Q: The target is the pyridoxamine 5'-phosphate oxidase putative domain-containing protein from the Terrabacteria group.

Target sequence: MDTVTPLPADFLEALAKHDEVLVTSREGTTRGTVPTWFVIAPPGVVYLFSFAFSEKARRWRADPWVRLSVPGEPARSVEGAVHVVEPADVDDVTAMLIVDRWAMQGAPTVEGLRRTLRDRVHVLVRVEGQSA

Starting minibinder: DEIYRRTDIYLRMVLRARERLKSVPHATSEDLDKLDDIFENNADILLSAGNLEAAIPRIEKKFSRFIDRVKRR

Structure prediction before any mutation:
């Protein structure tokens, strides 16, 4: 059984006051930082959702390393690990949070969300804390 | 399903725009991230449009305007 390592609670409290998180990701020597919509969910993880062909989504799939930063507070950042979420693994509560956030961006209903992930049009990732 | 057909149309538009941007010699990976951001921020224009035929040129104009700005830089 895999345990989920939560992101630091103080970081999540600060992040929750914003609509976007700055996500730094990498693929080989290429790095990119993009402000991204997010959902914070139990037990202290961040979900990100994007079209599968986007440059950021390609980096997420290529290298699980990310750095999350609070907008306007560059010193307040954490490193995390990206896990690609399969449609069958999205519980109903999490699915509703995602739909609520991204309804106009390709996830209009829970069934629509599961379908777009199944068809690999969109990718959903969960960012967890790194094990020490 | 109409949303999937429209998503396919939109994905093809983004792929063509990305190829155009990649052909610009000084375009950077940051420019590609910005193009993707334009795509994600404007997906609702196509997916929810009452008149798809009118929405396509509106979106293509946004991509072309961004690409032209990169070219002029």
């Amino acid at each position: 059984m895999d345990t989920v390592t939560p992101l630091p609670a103080d970081f999540l409290e600060a992040l929750a006051k914003h609509d976007e998180v700055l996500v730094t990701s990498r693929e080989g020597t290429t790095r990119g930082t993009v402000p991204t919509w997010f959902v914070i969910a139990p037990p202290g993880v961040v979900y990100l959702f994007s079209f599968a062909f986007s440059e950021k989504a390609r980096r997420w799939r290529a290298d699980p390393w990310v750095r999350l930063s609070v907008p306007g507070e560059p010193a307040r950042s954490v490193e995390g690990a990206v896990h690609v979420v399969e449609p069958a693994d999205v519980d109903d509560v999490t699915a509703m949070l995602i739909v609520d956030r991204w309804a106009m961006q390709g996830a209009p209903t829970v069934e629509g969300l599961r379908r777009t992930l199944r068809d690999r049009v969109h990718v959903l990732v969960r960012v967890e804390g790194q094990s020490a | 399903d109409e949303i999937y057909r429209r998503t396919d149309i939109y994905l093809r538009m983004v792929l063509r725009a990305r190829e155009r941007l990649k052909s610009v010699p000084h375009a950077t990976s940051e420019d590609l991230d910005k193009l993707d951001d334009i795509f994600e921020n404007n997906a609702d224009i196509l997916l929810s449009a009452g008149n798809l035929e009118a929405a396509i040129p509106r979106i293509e104009k946004k991509f072309s305007r961004f690409i032209d700005r990169v070219k002029r830089r």

All structures and binding effects discussed here are computed predictions, not measurements.

In the binder, Glu40 hydrogen-bonds to target Ser50, forms a salt bridge with Lys56 and bonds through its backbone to Gln105. What does E40H do?

A: Predicted binding is far weaker, and the starting sequence remains the working design. The variant cannot be placed reliably on the target, so its contacts are unknown. Histidine lacks a negative charge, which probably costs it the pairing with Lys56.

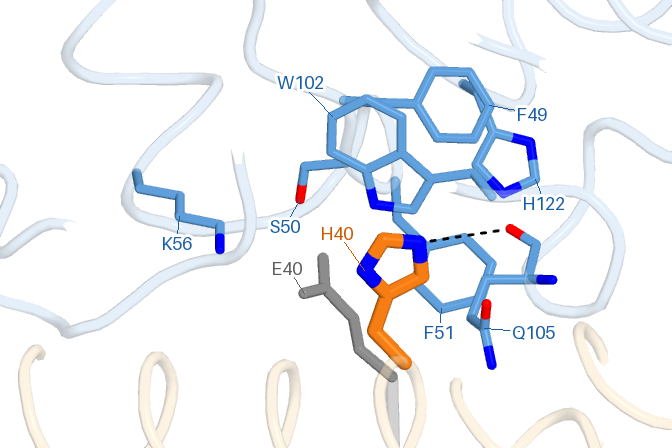
E40H near target Ser50, Lys56 and Gln105, with the old side chain gray, the new one orange and target residues blue. Throughout, dashed lines are the polar contacts of just the one model drawn; the text follows the consensus of the predictions, so the two can differ.

Q: How about Y4W+D36T? Binder Tyr4 grazes target Gly112, Arg115 and Asp119, while Asp36 rests against target Ser54 and hydrogen-bonds to the backbone of Glu55.

A: The modelled interface deteriorates sharply, leaving no trustworthy pose. Threonine may be unable to reproduce aspartate's bond to the backbone, though the bulkier tryptophan could also contribute.

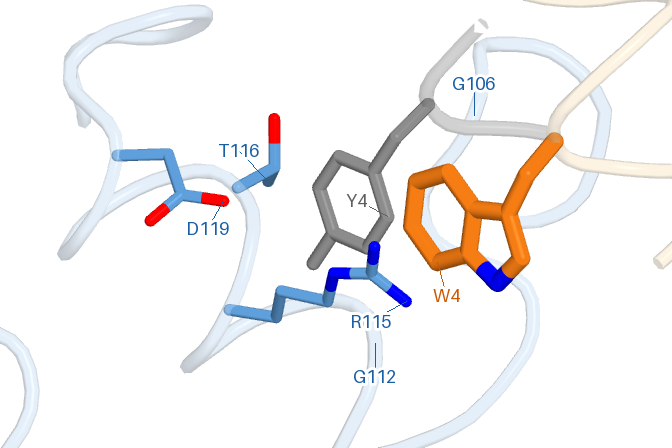
Y4W beside target Gly112, Arg115 and Asp119.

Q: D36Q+E40S changes both the aspartate at target Ser54 and Glu55 and the glutamate at Ser50 and Lys56. What happens?

A: This variant is predicted to bind much worse, and its placement is uncertain. Both new side chains can hydrogen-bond, but both are neutral and differ in length from the originals. Polarity alone seems insufficient for this pair.

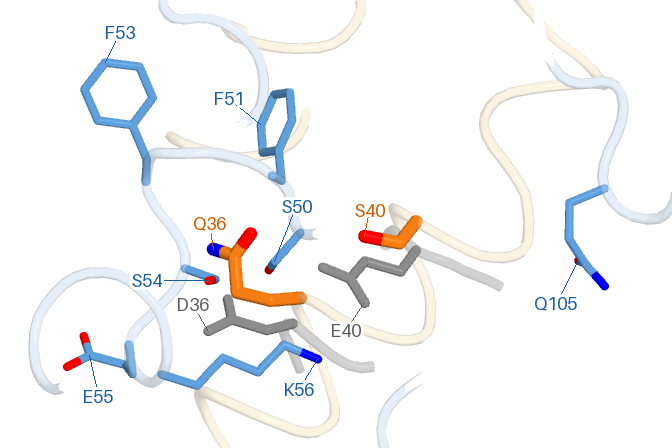
D36Q+E40S with target Ser50, Ser54, Glu55 and Lys56.

Q: And D1E+D36Y? Binder Asp1 only brushes target Arg115, and Asp36 is again the residue holding the Glu55 backbone.

A: Predicted binding is much weaker, with no dependable structure to inspect. D1E is a conservative mutation at the chain's end, so a large ring replacing Asp36 is the likelier cause, although this variant does not separate them.

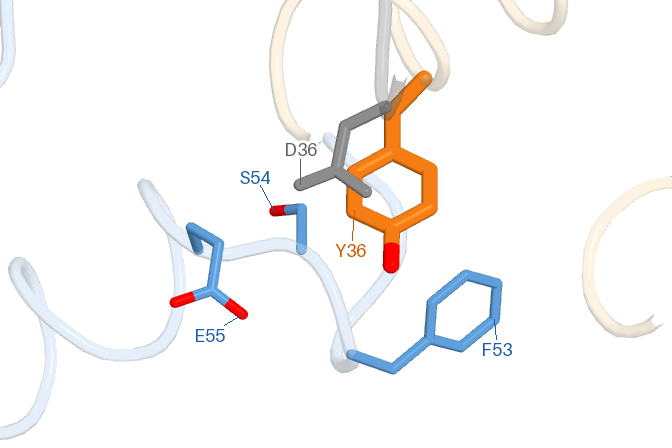
D36Y next to target Phe53, Ser54 and Glu55.

Q: In the binder's second helix, Leu32 lies against target Glu55, and Asp33 touches Val34 and forms a salt bridge with Arg59. What comes of L32K+D33E?

A: The modelled interface deteriorates, and no clear pose emerges. Lysine near Glu55 and glutamate near Arg59 look complementary in charge, so the trouble may lie in side-chain length or packing.

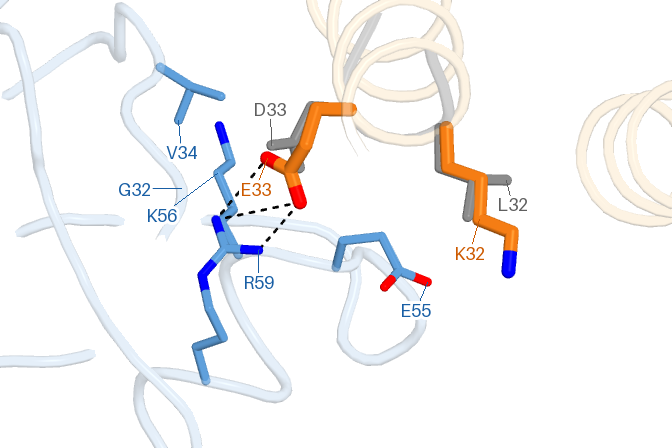
L32K+D33E with target Val34, Glu55 and Arg59.

Q: Y4I+D44N replaces the tyrosine skimming target Arg115 and the aspartate resting on target Met104. How does it fare?

A: Predicted binding is essentially unchanged, so neither mutation is kept. Ile4 sits against Arg115 and Asn44 still meets Met104, while binder Glu40 adds packing with target Ser50 and a hydrogen bond to the Phe51 backbone. A charge at position 44 appears dispensable.

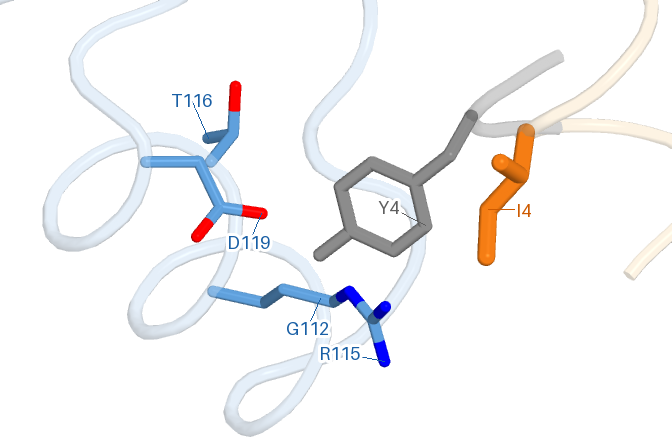
Y4I near target Arg115, Thr116 and Asp119.

Q: What about Y4E+E40S, which alters that same tyrosine along with the glutamate bonded to target Ser50 and Lys56?

A: It is predicted to bind worse, and its contacts cannot be assigned with confidence. Serine is short and uncharged, so it probably cannot stand in for Glu40, though the added acid at position 4 may also matter.

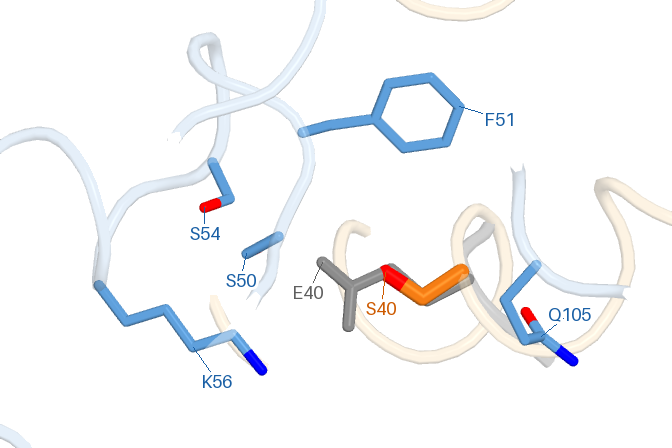
E40S among target Ser50, Lys56 and Gln105.

Q: Binder Phe39, on the second helix, presses against target Phe51 and Phe53. What does F39I do there?

A: The modelled interface improves, and F39I enters the working design. Ile39 keeps the contact with Phe51 but loses Phe53, so the contacts alone do not explain the gain. A smaller hydrophobic side chain may fit more easily beside these rings.

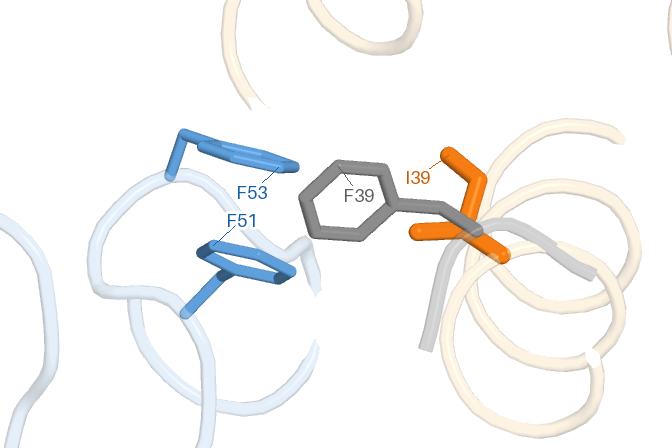
F39I beside target Phe51 and Phe53.

Q: On that background, binder Tyr10 leans on target Phe51, and Glu40 still engages Ser50 and Lys56. How does Y10I+E40F compare?

A: Predicted binding is far weaker, and the binder has no well-defined placement. Phenylalanine can make neither glutamate's side-chain hydrogen bond nor its salt bridge. Losing the Tyr10 ring may add to the cost.

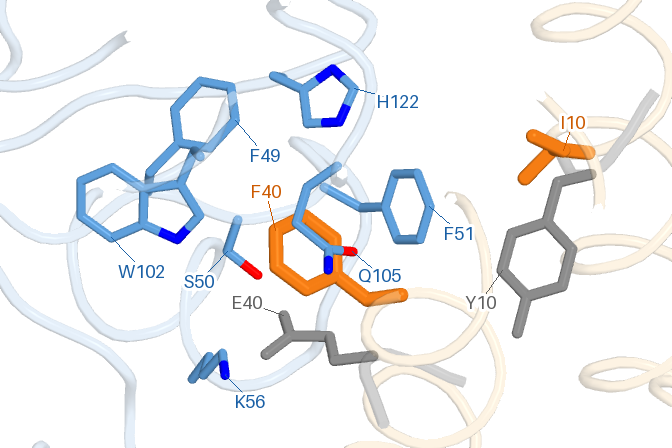
Y10I+E40F with target Ser50, Phe51 and Lys56.

Q: What if the leucine against target Glu55 changes alone, in L32P?

A: That variant is predicted to bind worse. Pro32 still touches Glu55, but the binder shifts. Its first helix loses packing with target Pro108 and Gly112, while binder Asp1 pairs with Arg115 and Tyr4 bonds to Asp119. Proline restricts the backbone and lacks an amide hydrogen, so it may distort the second helix.

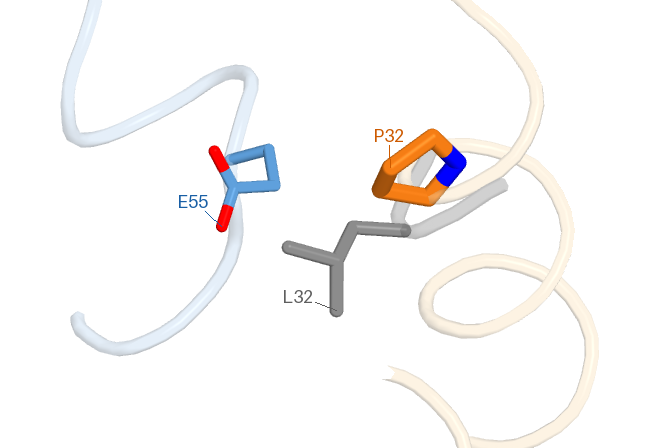
L32P next to target Glu55.

Q: Binder Ser48, farther along that helix, makes only glancing contact with target Met104. What is the effect of S48I?

A: Predicted binding stays about level, and the working design keeps serine. Ile48 settles against Met104, but binder Leu47 loses its contact with that methionine. One hydrophobic contact seems simply to replace another.

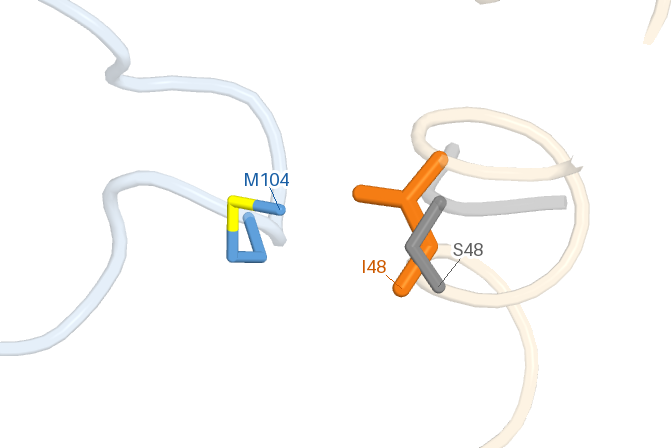
S48I beside target Met104.

Q: Asp8, in the binder's first helix, has no consistent contact with the target. What happens with D8L?

A: Predicted binding is stronger, and D8L joins F39I in the working design. Leu8 itself only grazes target Val121. Binder Tyr4, however, leaves target Pro108 and Gly112 to rest on Thr116 and hydrogen-bond to Asp119, and Ile39 now reaches Phe53. The benefit may be largely indirect, through how the helix sits.

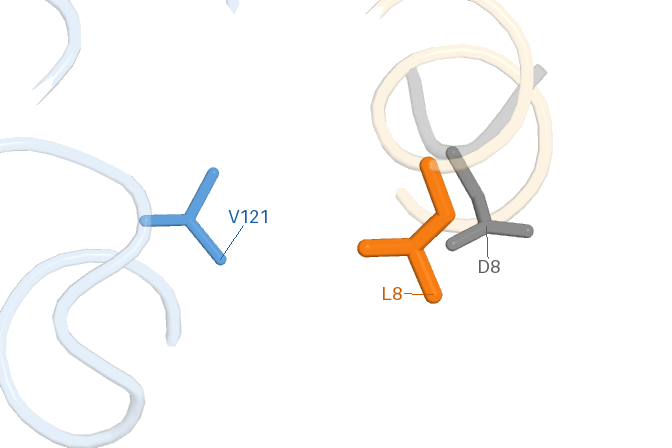
D8L near target Val121.

Q: Binder Asp36 touches target Ser54 and bonds to the Glu55 backbone, but it also lies near that glutamate's negative charge. What does the neutral replacement D36N give?

A: The modelled interface deteriorates severely, and no reliable pose remains. Asparagine is nearly the same size, so this single mutation points to the carboxylate itself. Its strength as an acceptor for the backbone hydrogen bond plausibly outweighs any repulsion, which also fits the threonine, glutamine and tyrosine variants.

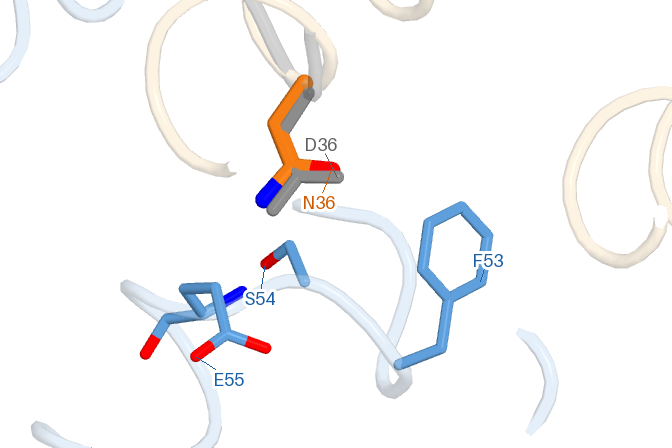
D36N, laid onto the earlier design's pose, with target Phe53, Ser54 and Glu55.

Q: And D33Y, at the aspartate that meets target Val34 and pairs with Arg59?

A: It is predicted to bind far worse. Tyr33 spreads across target Val34, Glu55, Lys56 and Arg59, but the salt bridge is gone, and binder Ile39 loses Phe53. Broader packing apparently cannot replace a well-placed charge pair.

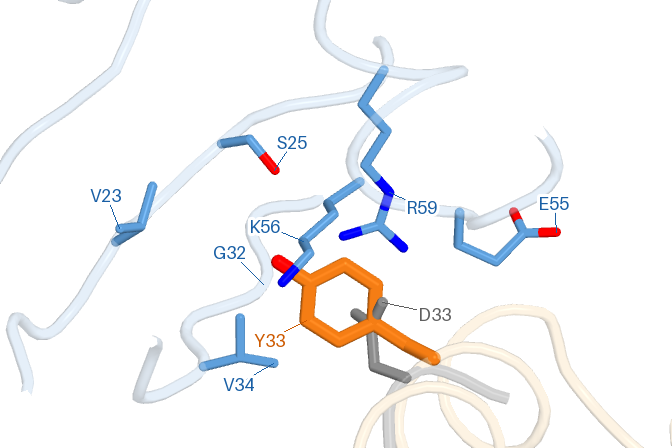
D33Y among target Val34, Glu55, Lys56 and Arg59.

Q: Binder Leu11 contacts target Phe51 and Phe53, whereas Asn41 has no stable partner on the target. How does L11V+N41K turn out?

A: This pair is predicted to bind better, and both mutations are carried forward. Val11 still touches both rings, and Lys41 forms a salt bridge with target Glu20 while lying against Trp37, although Ile39 loses Phe53. Lysine's charged tip and hydrocarbon stem suit those partners, but its share of the gain cannot be separated from valine's.

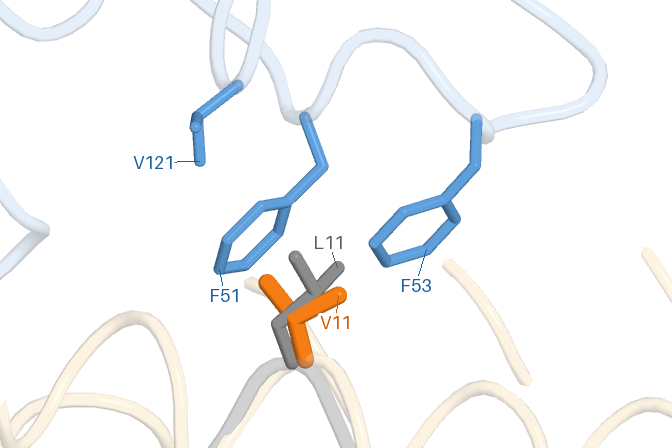
L11V with target Phe51, Phe53 and Val121.

Q: Near the binder's amino terminus, Ile3 rests on target Pro108. What does I3V change?

A: Predicted binding is much the same, and isoleucine stays. Val3 keeps the Pro108 contact, suggesting that either branched side chain is enough. A salt bridge between binder Asp1 and target Arg115 disappears without evident cost.

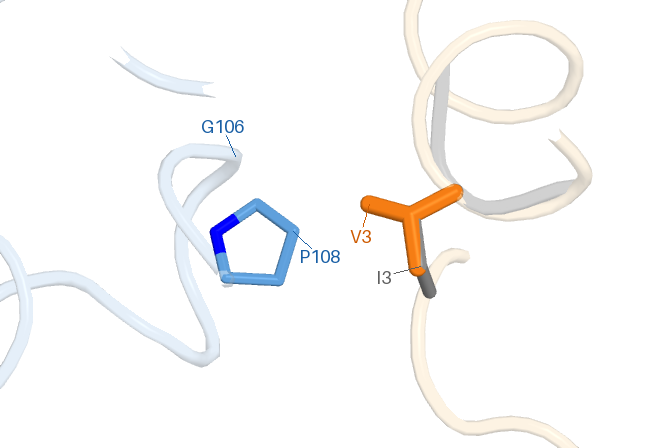
I3V beside target Gly106 and Pro108.

Q: V14A+D44E involves both helices, with binder Val14 against target Phe53 and Asp44 against Met104. What is the result?

A: The modelled interface improves, and the working design takes both mutations. Ala14 and Glu44 keep the same partners. Elsewhere, binder Ile39 regains target Phe53, Glu40 meets Trp37, and Ala43 meets Phe51. The smaller alanine may let the helices settle closer, but neither mutation can be credited alone.

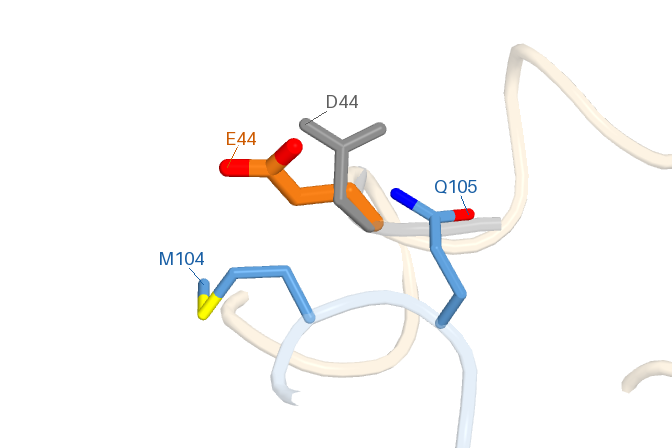
D44E near target Met104 and Gln105.

Q: What about R16L+E44S? Binder Arg16 makes no lasting target contact, and Glu44 lies on target Met104.

A: There is no appreciable change in predicted binding, so neither is adopted. Leu16 also lacks a steady partner, Ser44 still touches Met104, and binder Glu40 recovers a hydrogen bond to target Ser50. Position 44 again seems tolerant of neutral polar residues.

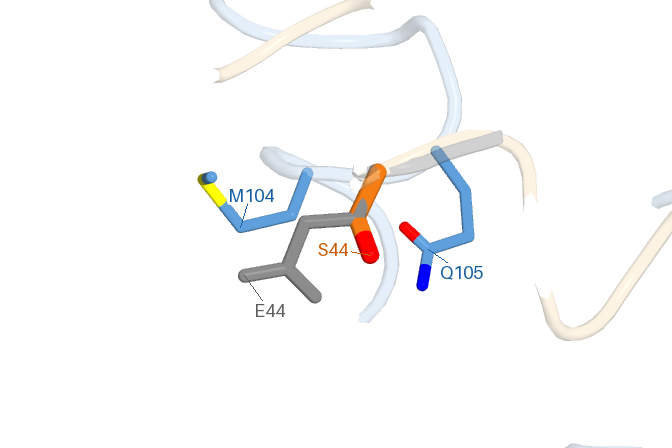
E44S with target Met104 and Gln105.

Q: Which design comes out best overall?

A: The one carrying D8L+L11V+V14A+F39I+N41K+D44E. It is predicted to bind far better than the start, with a confidently modelled interface.

Its sequence is: DEIYRRTLIYVRMALRARERLKSVPHATSEDLDKLDDIIEKNAEILLSAGNLEAAIPRIEKKFSRFIDRVKRR

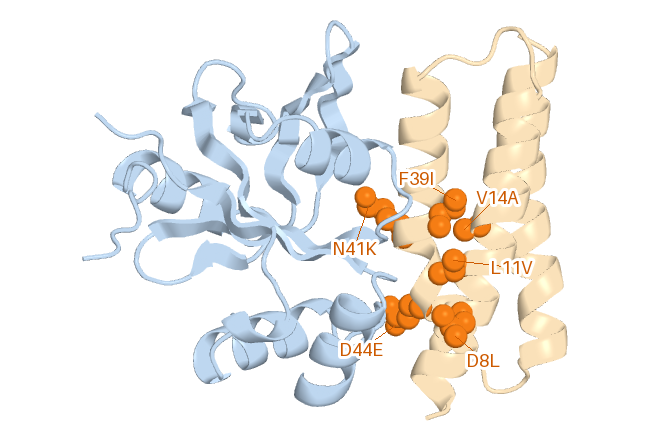
The whole final complex, with the target pale blue, the binder pale orange and side chains that differ from the start as orange spheres.

Q: What does this target want from a binder?

A: The predictions favor three acidic residues on the binder's second helix: Asp33 for target Arg59, Asp36 for the Glu55 backbone, and Glu40 for Lys56. At each, a single mutation makes predicted binding far weaker, even one as modest as aspartate to asparagine.

They also favor hydrophobic cover for target Phe51 and Phe53. Compact side chains at binder Val11, Ala14, Ile39 and Ala43 supply it alongside Tyr10 and Leu15, while Arg18 bonds to the Phe53 backbone and pairs with target Glu55. Around this core, the best model has leucine at position 8, Tyr4 bonded to target Asp119, and Lys41 against target Glu20 and Trp37, though the support for Val11, Ala14 and Lys41 comes only from paired mutations.

Binder positions 3, 16, 44 and 48 appear to tolerate the substitutions tried. The predictions argue against proline at position 32, and most strongly against trading any of the three acidic anchors for a neutral or aromatic side chain, even one that touches more of the target.